The target was a YdhG-like domain-containing protein: MKTEIYDKLDTYPLTAAQHFRTIRNLIFAVAKENALGEVEESLKWNEPSYRTKGGSTVRIDWKNKEPEHIKVYFHCQSVLVETFREIYPDEFIYEGKRAIVIALTGNMNTAALAHCLTLALKYHSIKTLPLLGA

The starting binder was this nanobody, numbered sequentially along its chain: QLQLVESGGGLVQAGGSLRLSCTASGRTTEMGWFRQGPGKEREFVALIIDNGAGTYYADSVKGRFTISRDNAKNTLYLQMNSLKSEDTAVYYCAAYFYDEDTGKFKTYWGKGTRVTVSS

This is the structural model for those sequences.
């Protein structure tokens, strides 16, 4: 984990930091399991950002204005979030076409989230398939 | 500036127990334990929140470790039972606290206490 990401995590409440680490671990795990190559980790507009060569960028952030949630952001011009809403209508709260909203209390559905992250990290190879091949 | 001082680390045989302590120089609402094993990234172990949100544990330690706190002493504890060699790490106390210099909250870290579990 890069120093700039550690510094960003130190601005989060410990509950949000724990959820962030879970989501980040899923990103690296699905990239390895699907042989998607190196995961590029960076800050973009002060948000931790994750990308593979053939995928759409995934961003994760906690915002002080919405302290009880952490969000996973996807490219709003993609069909990612609308596809997630179709295959997982009851598993997550969604924000428009841009985010999965995760409560900091309760249980996270890591299997469903890992599937969504896989679709994002494979996006350019699957973007023309019905429901991204899900 | 918040100061966190860990103690209680040491050498212990697999299957044994240790109790870690962390004394804070001020009252905090969120405190936790993290650890860093050899060649690994720092990872979450346990978290306690005073405002009723409760306790949280990493899956690797559930049922073996217990986090608790004594608010009168500003002290955080980690009771570690059934220790395994993979628990060998430097254990860090963490607290989320107001930083007067920036006017924002941030995570403060202790210097860590070493736990070595021998087989």
């Amino acid at each position: 984990m890069k120093t700039e990401i550690y510094d960003k995590l130190d601005t989060y409440p410990l509950t949000a930091a724990q959820h962030f680490r879970t989501i980040r671990n899923l990103i690296f795990a699905v990239a390895k399991e699907n042989a998607l190559g190196e995961v590029e980790e960076s800050l973009k507009w002060n948000e931790p950002s994750y990308r593979t060569k053939g995928g759409s960028t995934v961003r994760i952030d906690w915002k002080n204005k919405e302290p009880e949630h952490i969000k996973v952001y996807f490219h709003c011009q993609s069909v990612l979030v609308e596809t997630f809403r179709e295959i997982y209508p009851d598993e997550f709260i969604y924000e428009g076409k841009r985010a999965i909203v995760i409560a900091l209390t309760g249980n996270m559905n890591t299997a469903a989230l890992a599937h969504c992250l896989t679709l994002a990290l494979k996006y350019h190879s699957i973007k023309t398939l019905p429901l991204l091949g899900a | 500036q918040l100061q966190l001082v860990e103690s209680g680390g040491g050498l212990v045989q697999a299957g044994g127990s240790l109790r870690l302590s962390c004394t804070a120089s001020g009252r905090t609402t969120e405190m936790g334990w993290f650890r860093q094993g050899p060649g690994k990234e720092r990872e979450f172990v346990a978290l306690i929140i005073d405002n009723g949100a409760g306790t949280y544990y990493a899956d690797s330690v559930k049922g073996r470790f217990t986090i608790s706190r004594d608010n009168a002493k500003n002290t955080l504890y980690l009771q570690m039972n059934s220790l395994k060699s993979e628990d060998t790490a430097v254990y860090y106390c963490a607290a989320y606290f107001y930083d007067e210099d920036t006017g924002k909250f941030k995570t403060y870290w202790g210097k860590g206490t070493r736990v070595t579990v021998s087989s």

All structures and binding outcomes here were computed, not measured in an experiment.

In round 1, the binder's E30W+L47Y+T107R variant was predicted to lose much of its affinity. Originally, binder E30 hydrogen-bonded to the backbone of target L14, L47 rested on target L14 and T15, and T107 paired backbones with target D10. With larger side chains at all three positions, the binder could not be placed reliably, perhaps because of crowding.

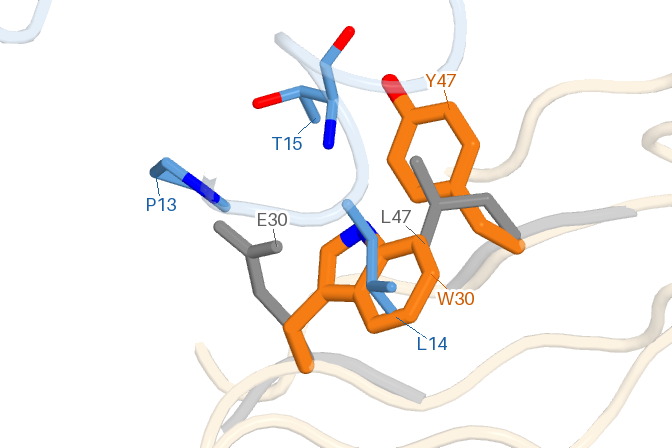
L47Y and E30W overlaid on the earlier pose, with old side chains gray, new ones orange, and target P13, L14 and T15 blue. Only one of the repeated predictions is pictured each time, with dashes for its possible hydrogen bonds; some don't hold up in repeat predictions, and the text doesn't count them.

Round 2's E30K+K106N+T107N variant, set against the starting baseline, was modelled as a far weaker binder. It reversed the charge beside target L14 and changed two residues facing target D10. No dependable complex emerged, so the cause could not be narrowed down.

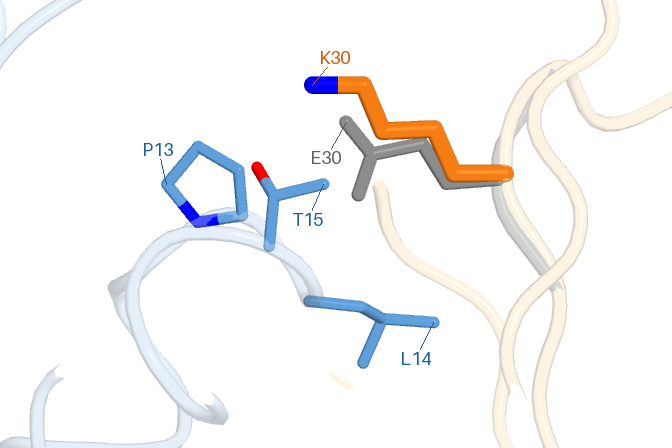
E30K overlaid on the earlier pose, beside target P13, L14 and T15.

In round 3, E30W+K106R pushed predicted binding sharply downward, leaving the binder's position uncertain. Binder K106 had only grazed target D10, and arginine preserved its charge, which made the bulky tryptophan beside target L14 the likelier cause.

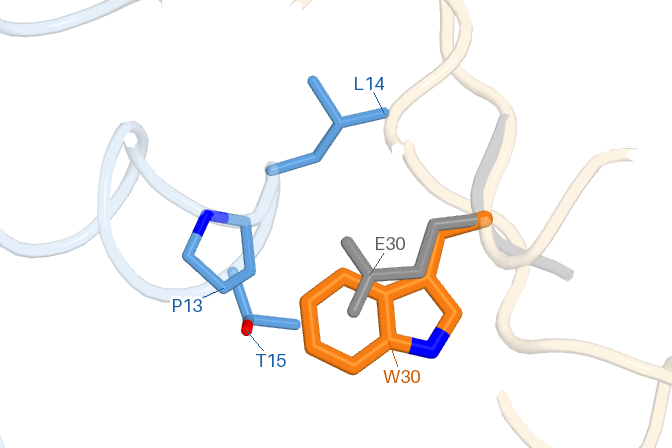
E30W superimposed on the earlier pose, near target P13, L14 and T15.

For I49H+Y96K+T107V in round 4, the binding outlook was likely very negative. Binder I49 had leaned on target T15, while Y96 had covered target Y12 and P13 and hydrogen-bonded to the T11 backbone. A charged lysine may have suited those rings poorly, but there was no trustworthy pose to check.

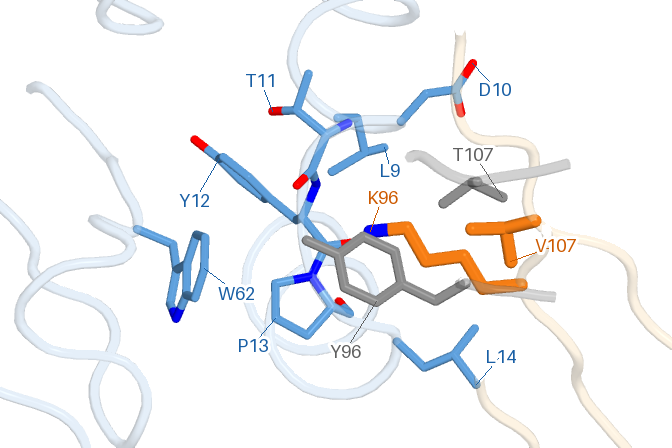
Y96K and T107V with target L9 through L14 and W62.

In round 5, the Y96N+K104L+F105Y variant gained predicted affinity and became the baseline. The smaller N96 sat against target L14, and L104 reached target T11. Where F105 had merely brushed target T11, Y105 paired backbones with it and nestled against target Y12, P13 and W62. Binder G103 also gained a backbone hydrogen bond to target N64. Shrinking residue 96 plausibly freed this ring-rich patch for the aromatic at 105, though no swap was tested alone.

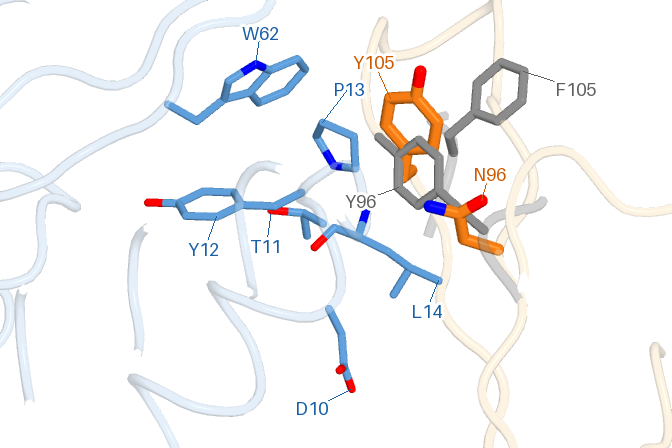
Y96N and F105Y with target D10 through L14 and W62.

Compared with that baseline, round 6's G32Q+Y105T variant was a much weaker binder in the prediction, with no settled pose. Threonine removed the ring lying on target Y12, P13 and W62, while glutamine added bulk near target L14. Either could have been responsible.

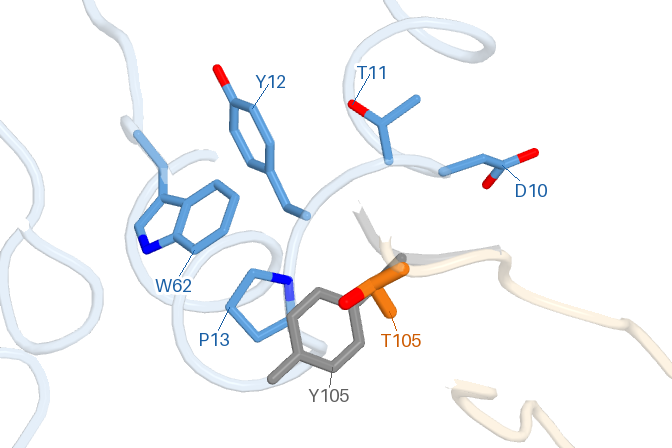
Y105T overlaid on the earlier pose, with target Y12, P13 and W62.

In round 7, E30W+N96I+K106R drove computed binding steeply downward. Binder E30 and N96 had both touched target L14, and their replacements yielded no reliable complex. Every variant carrying W30 had now fared badly, suggesting limited room there, although other swaps always accompanied it.

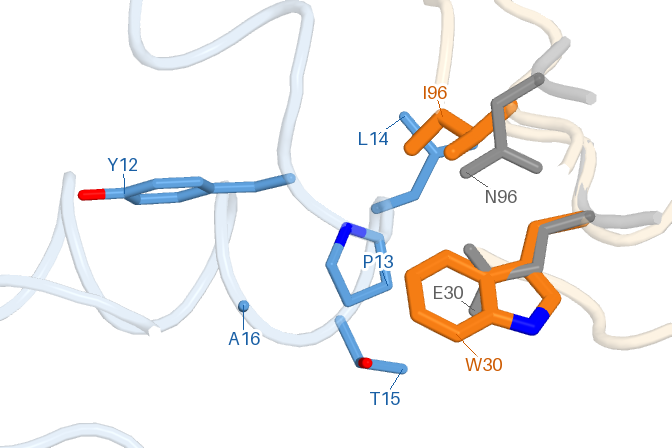
E30W and N96I laid onto the earlier pose, with target Y12 through A16.

The predicted outlook for round 8's G103L+L104T+Y105T was strongly negative. These binder positions had engaged target N64, T11 and the patch around W62, respectively, and the variant found no convincing placement. Losing the ring at 105 was again a possible cause, as was losing glycine's flexibility.

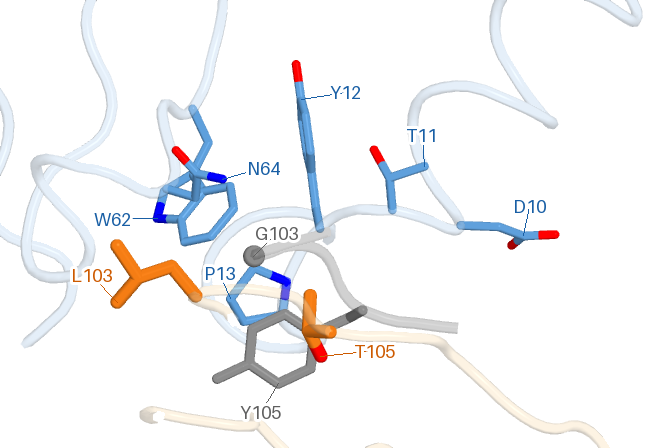
Y105T and G103L with target Y12, P13, W62 and N64.

In round 9, the M31F+Y105R+T107V variant suffered a large loss of predicted affinity, and its pose was uncertain. Flexible, charged arginine was probably a poor substitute for a ring against target Y12, P13 and W62. However, the variant also added bulk near target L14 and removed a hydroxyl beside target D10.

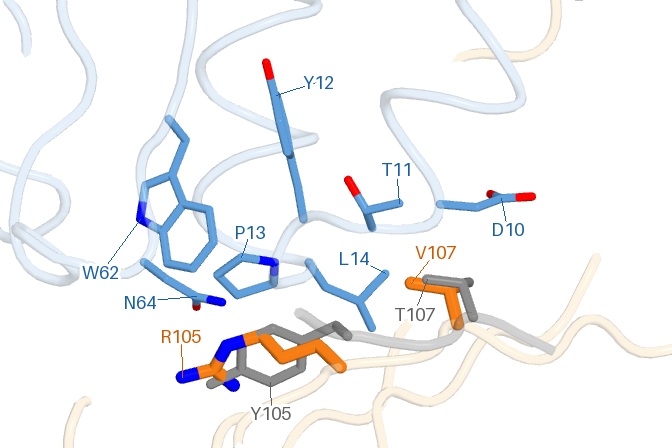
Y105R and T107V with target D10 through L14, W62 and N64.

Round 10's A94S+Y105F variant was modelled as a weaker binder than the baseline. F105 kept tyrosine's backbone bond to target T11 and its ring contacts, and S94, like alanine, only skimmed target L14. A ring thus seemed sufficient to hold the pose, but the contacts did not explain the decline.

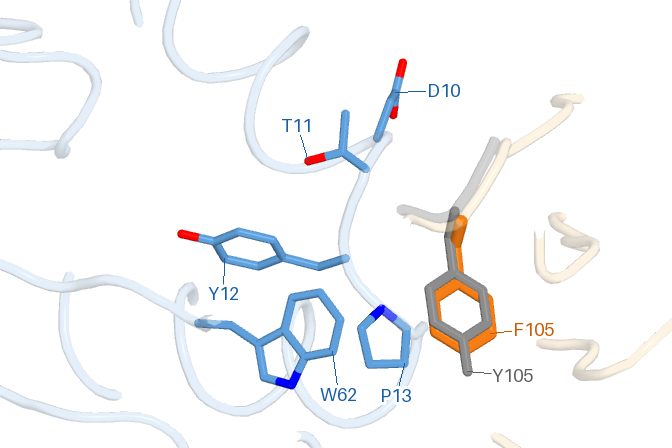
Y105F with target D10 through P13 and W62.

In round 11, T29Y+E30D moved predicted binding essentially nowhere, so the baseline stayed. Binder residue 29 had no lasting target contact in either form. The shorter D30 gave up glutamate's packing and its hydrogen bond to target L14, while binder F34, N96 and Y105 gained contact with target L14, P13 and T11, respectively, perhaps compensating.

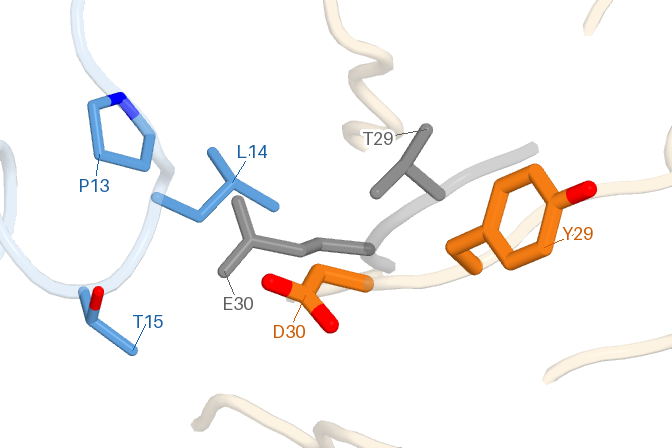
E30D and T29Y with target P13, L14 and T15.

For L47Y+Y56N in round 12, the computed binding outlook was negative. Binder L47 had lain on target L14 and T15, whereas tyrosine met T15 and Q18. Losing the hydrophobic contact between the leucines may have mattered, even though binder F34 now reached target L14. Residue 56 remained peripheral.

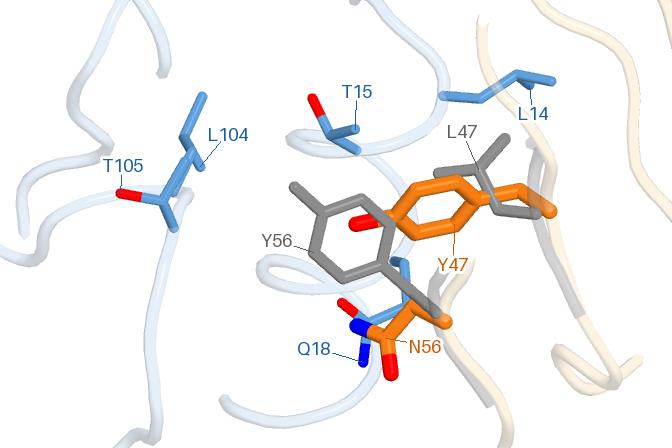
L47Y and Y56N with the target's L14, T15, Q18, L104 and T105.

In round 13, the Y56P+G103P+T107D variant was predicted to lose affinity heavily and could not be positioned with confidence. Aspartate brought a negative charge beside target D10, inviting repulsion. The prolines may also have strained the binder's backbone, including where G103 had bonded to target N64.

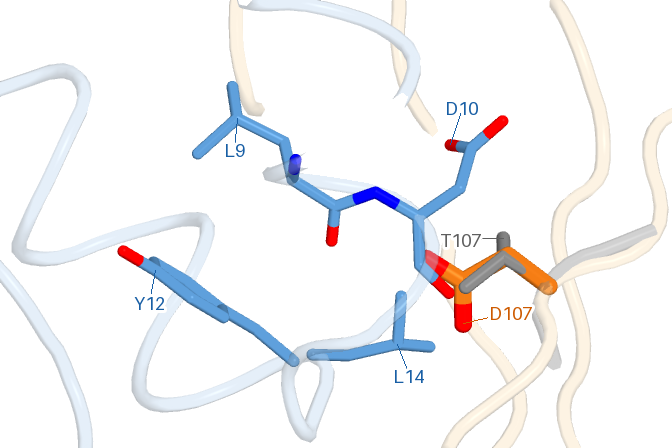
T107D overlaid on the earlier pose, with target L9, D10, Y12 and L14.

Round 14's E30D+F97V variant was a stronger predicted binder than the baseline and replaced it. D30 again withdrew from target L14, but now binder N96 hydrogen-bonded to that residue's backbone and also touched target P13. Binder G103 lost its bond to target N64. Since E30D had been neutral alongside T29Y, F97V may have helped indirectly by repositioning its neighbor N96, despite making no stable target contact itself.

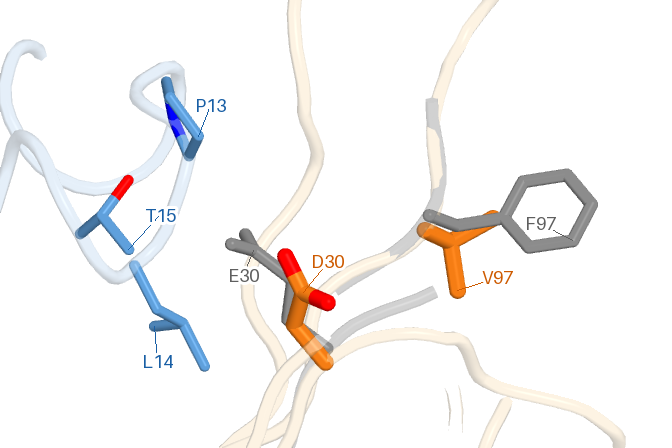
E30D and F97V with target P13, L14 and T15.

In round 15, G103N+K106Y sent expected binding far downward, with no credible pose. Binder G103 had only brushed target W62 and N64, and K106 had grazed target D10. Such light contacts did not explain the drop, though the loop may have needed glycine to keep its shape.

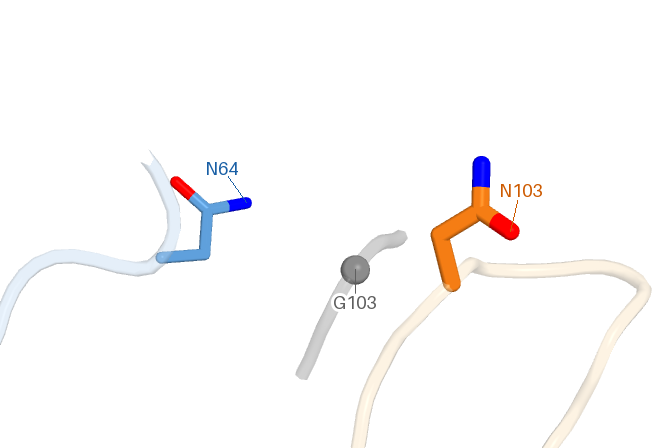
G103N superimposed on the earlier pose, beside target N64.

The modelled outlook for Y56F+N96S in round 16 was strongly negative. F56 stayed at the fringe, but S96 lost asparagine's packing on target P13 and L14 and its bond to the L14 backbone. Binder W109 also lost its hydrogen bond to target D10. Serine was probably too short to do asparagine's job.

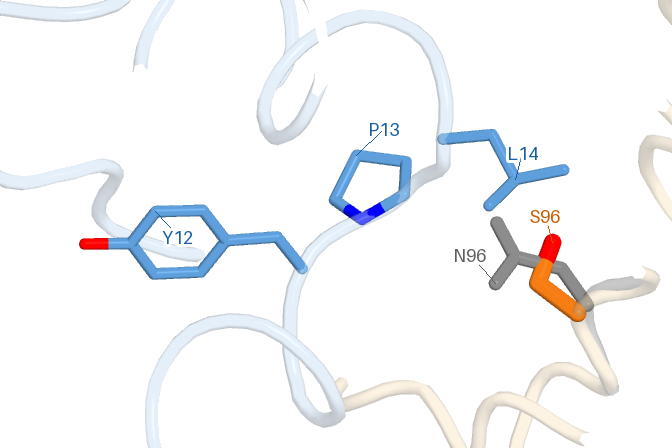
N96S with target Y12, P13 and L14.

In round 17, the T29G+G54S variant gained predicted affinity and became the baseline. Neither position touched the target consistently before or after, so the contacts offered no explanation.

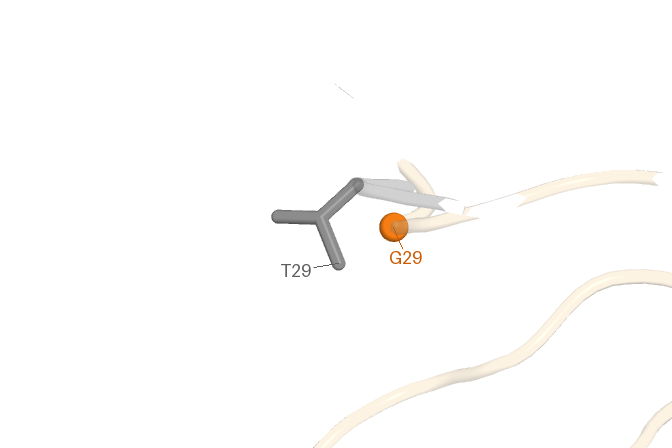
T29G, with no target residue close enough to be drawn.

The best design carried T29G+E30D+G54S+Y96N+F97V+K104L+F105Y and was predicted to bind far better than the start, through a confidently modelled interface: QLQLVESGGGLVQAGGSLRLSCTASGRTGDMGWFRQGPGKEREFVALIIDNGASTYYADSVKGRFTISRDNAKNTLYLQMNSLKSEDTAVYYCAANVYDEDTGLYKTYWGKGTRVTVSS

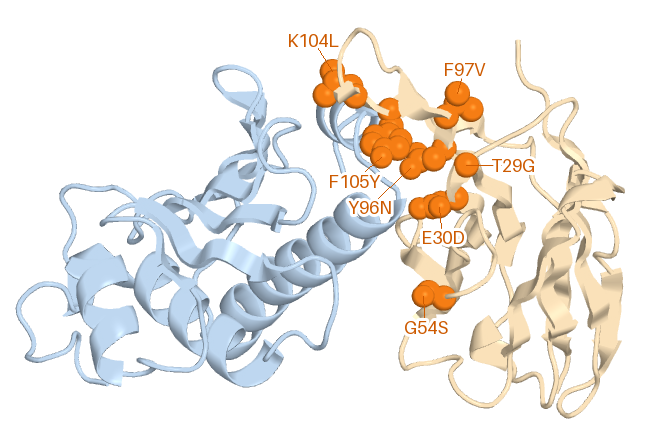
The final complex, with the target pale blue, the binder pale orange and side chains that differ from the start as orange spheres.

Overall, the predictions favored a binder that gripped the target's D10 to T15 stretch through both packing and hydrogen bonds to its backbone. They preferred an aromatic at binder position 105, with tyrosine in the best designs, lying on target Y12, P13 and W62 and pairing backbones with T11. Alongside it they favored asparagine at 96, which ended up bonded to the backbones of target Y12 and L14. Binder T107 and W109 offered hydrogen bonds to target D10, while hydrophobic F34 and L47 covered target L14. Binder E41 formed a salt bridge with target R24, R42 bonded through its backbone to target R21, and F44 rested on target Q18, though these three were never varied.

The predictions disfavored small or charged residues at binder position 105, serine, isoleucine or lysine at 96, tryptophan or lysine at 30, tyrosine at 47, and replacing G103 or T107. Because swaps always came in groups, each of these preferences remained an inference.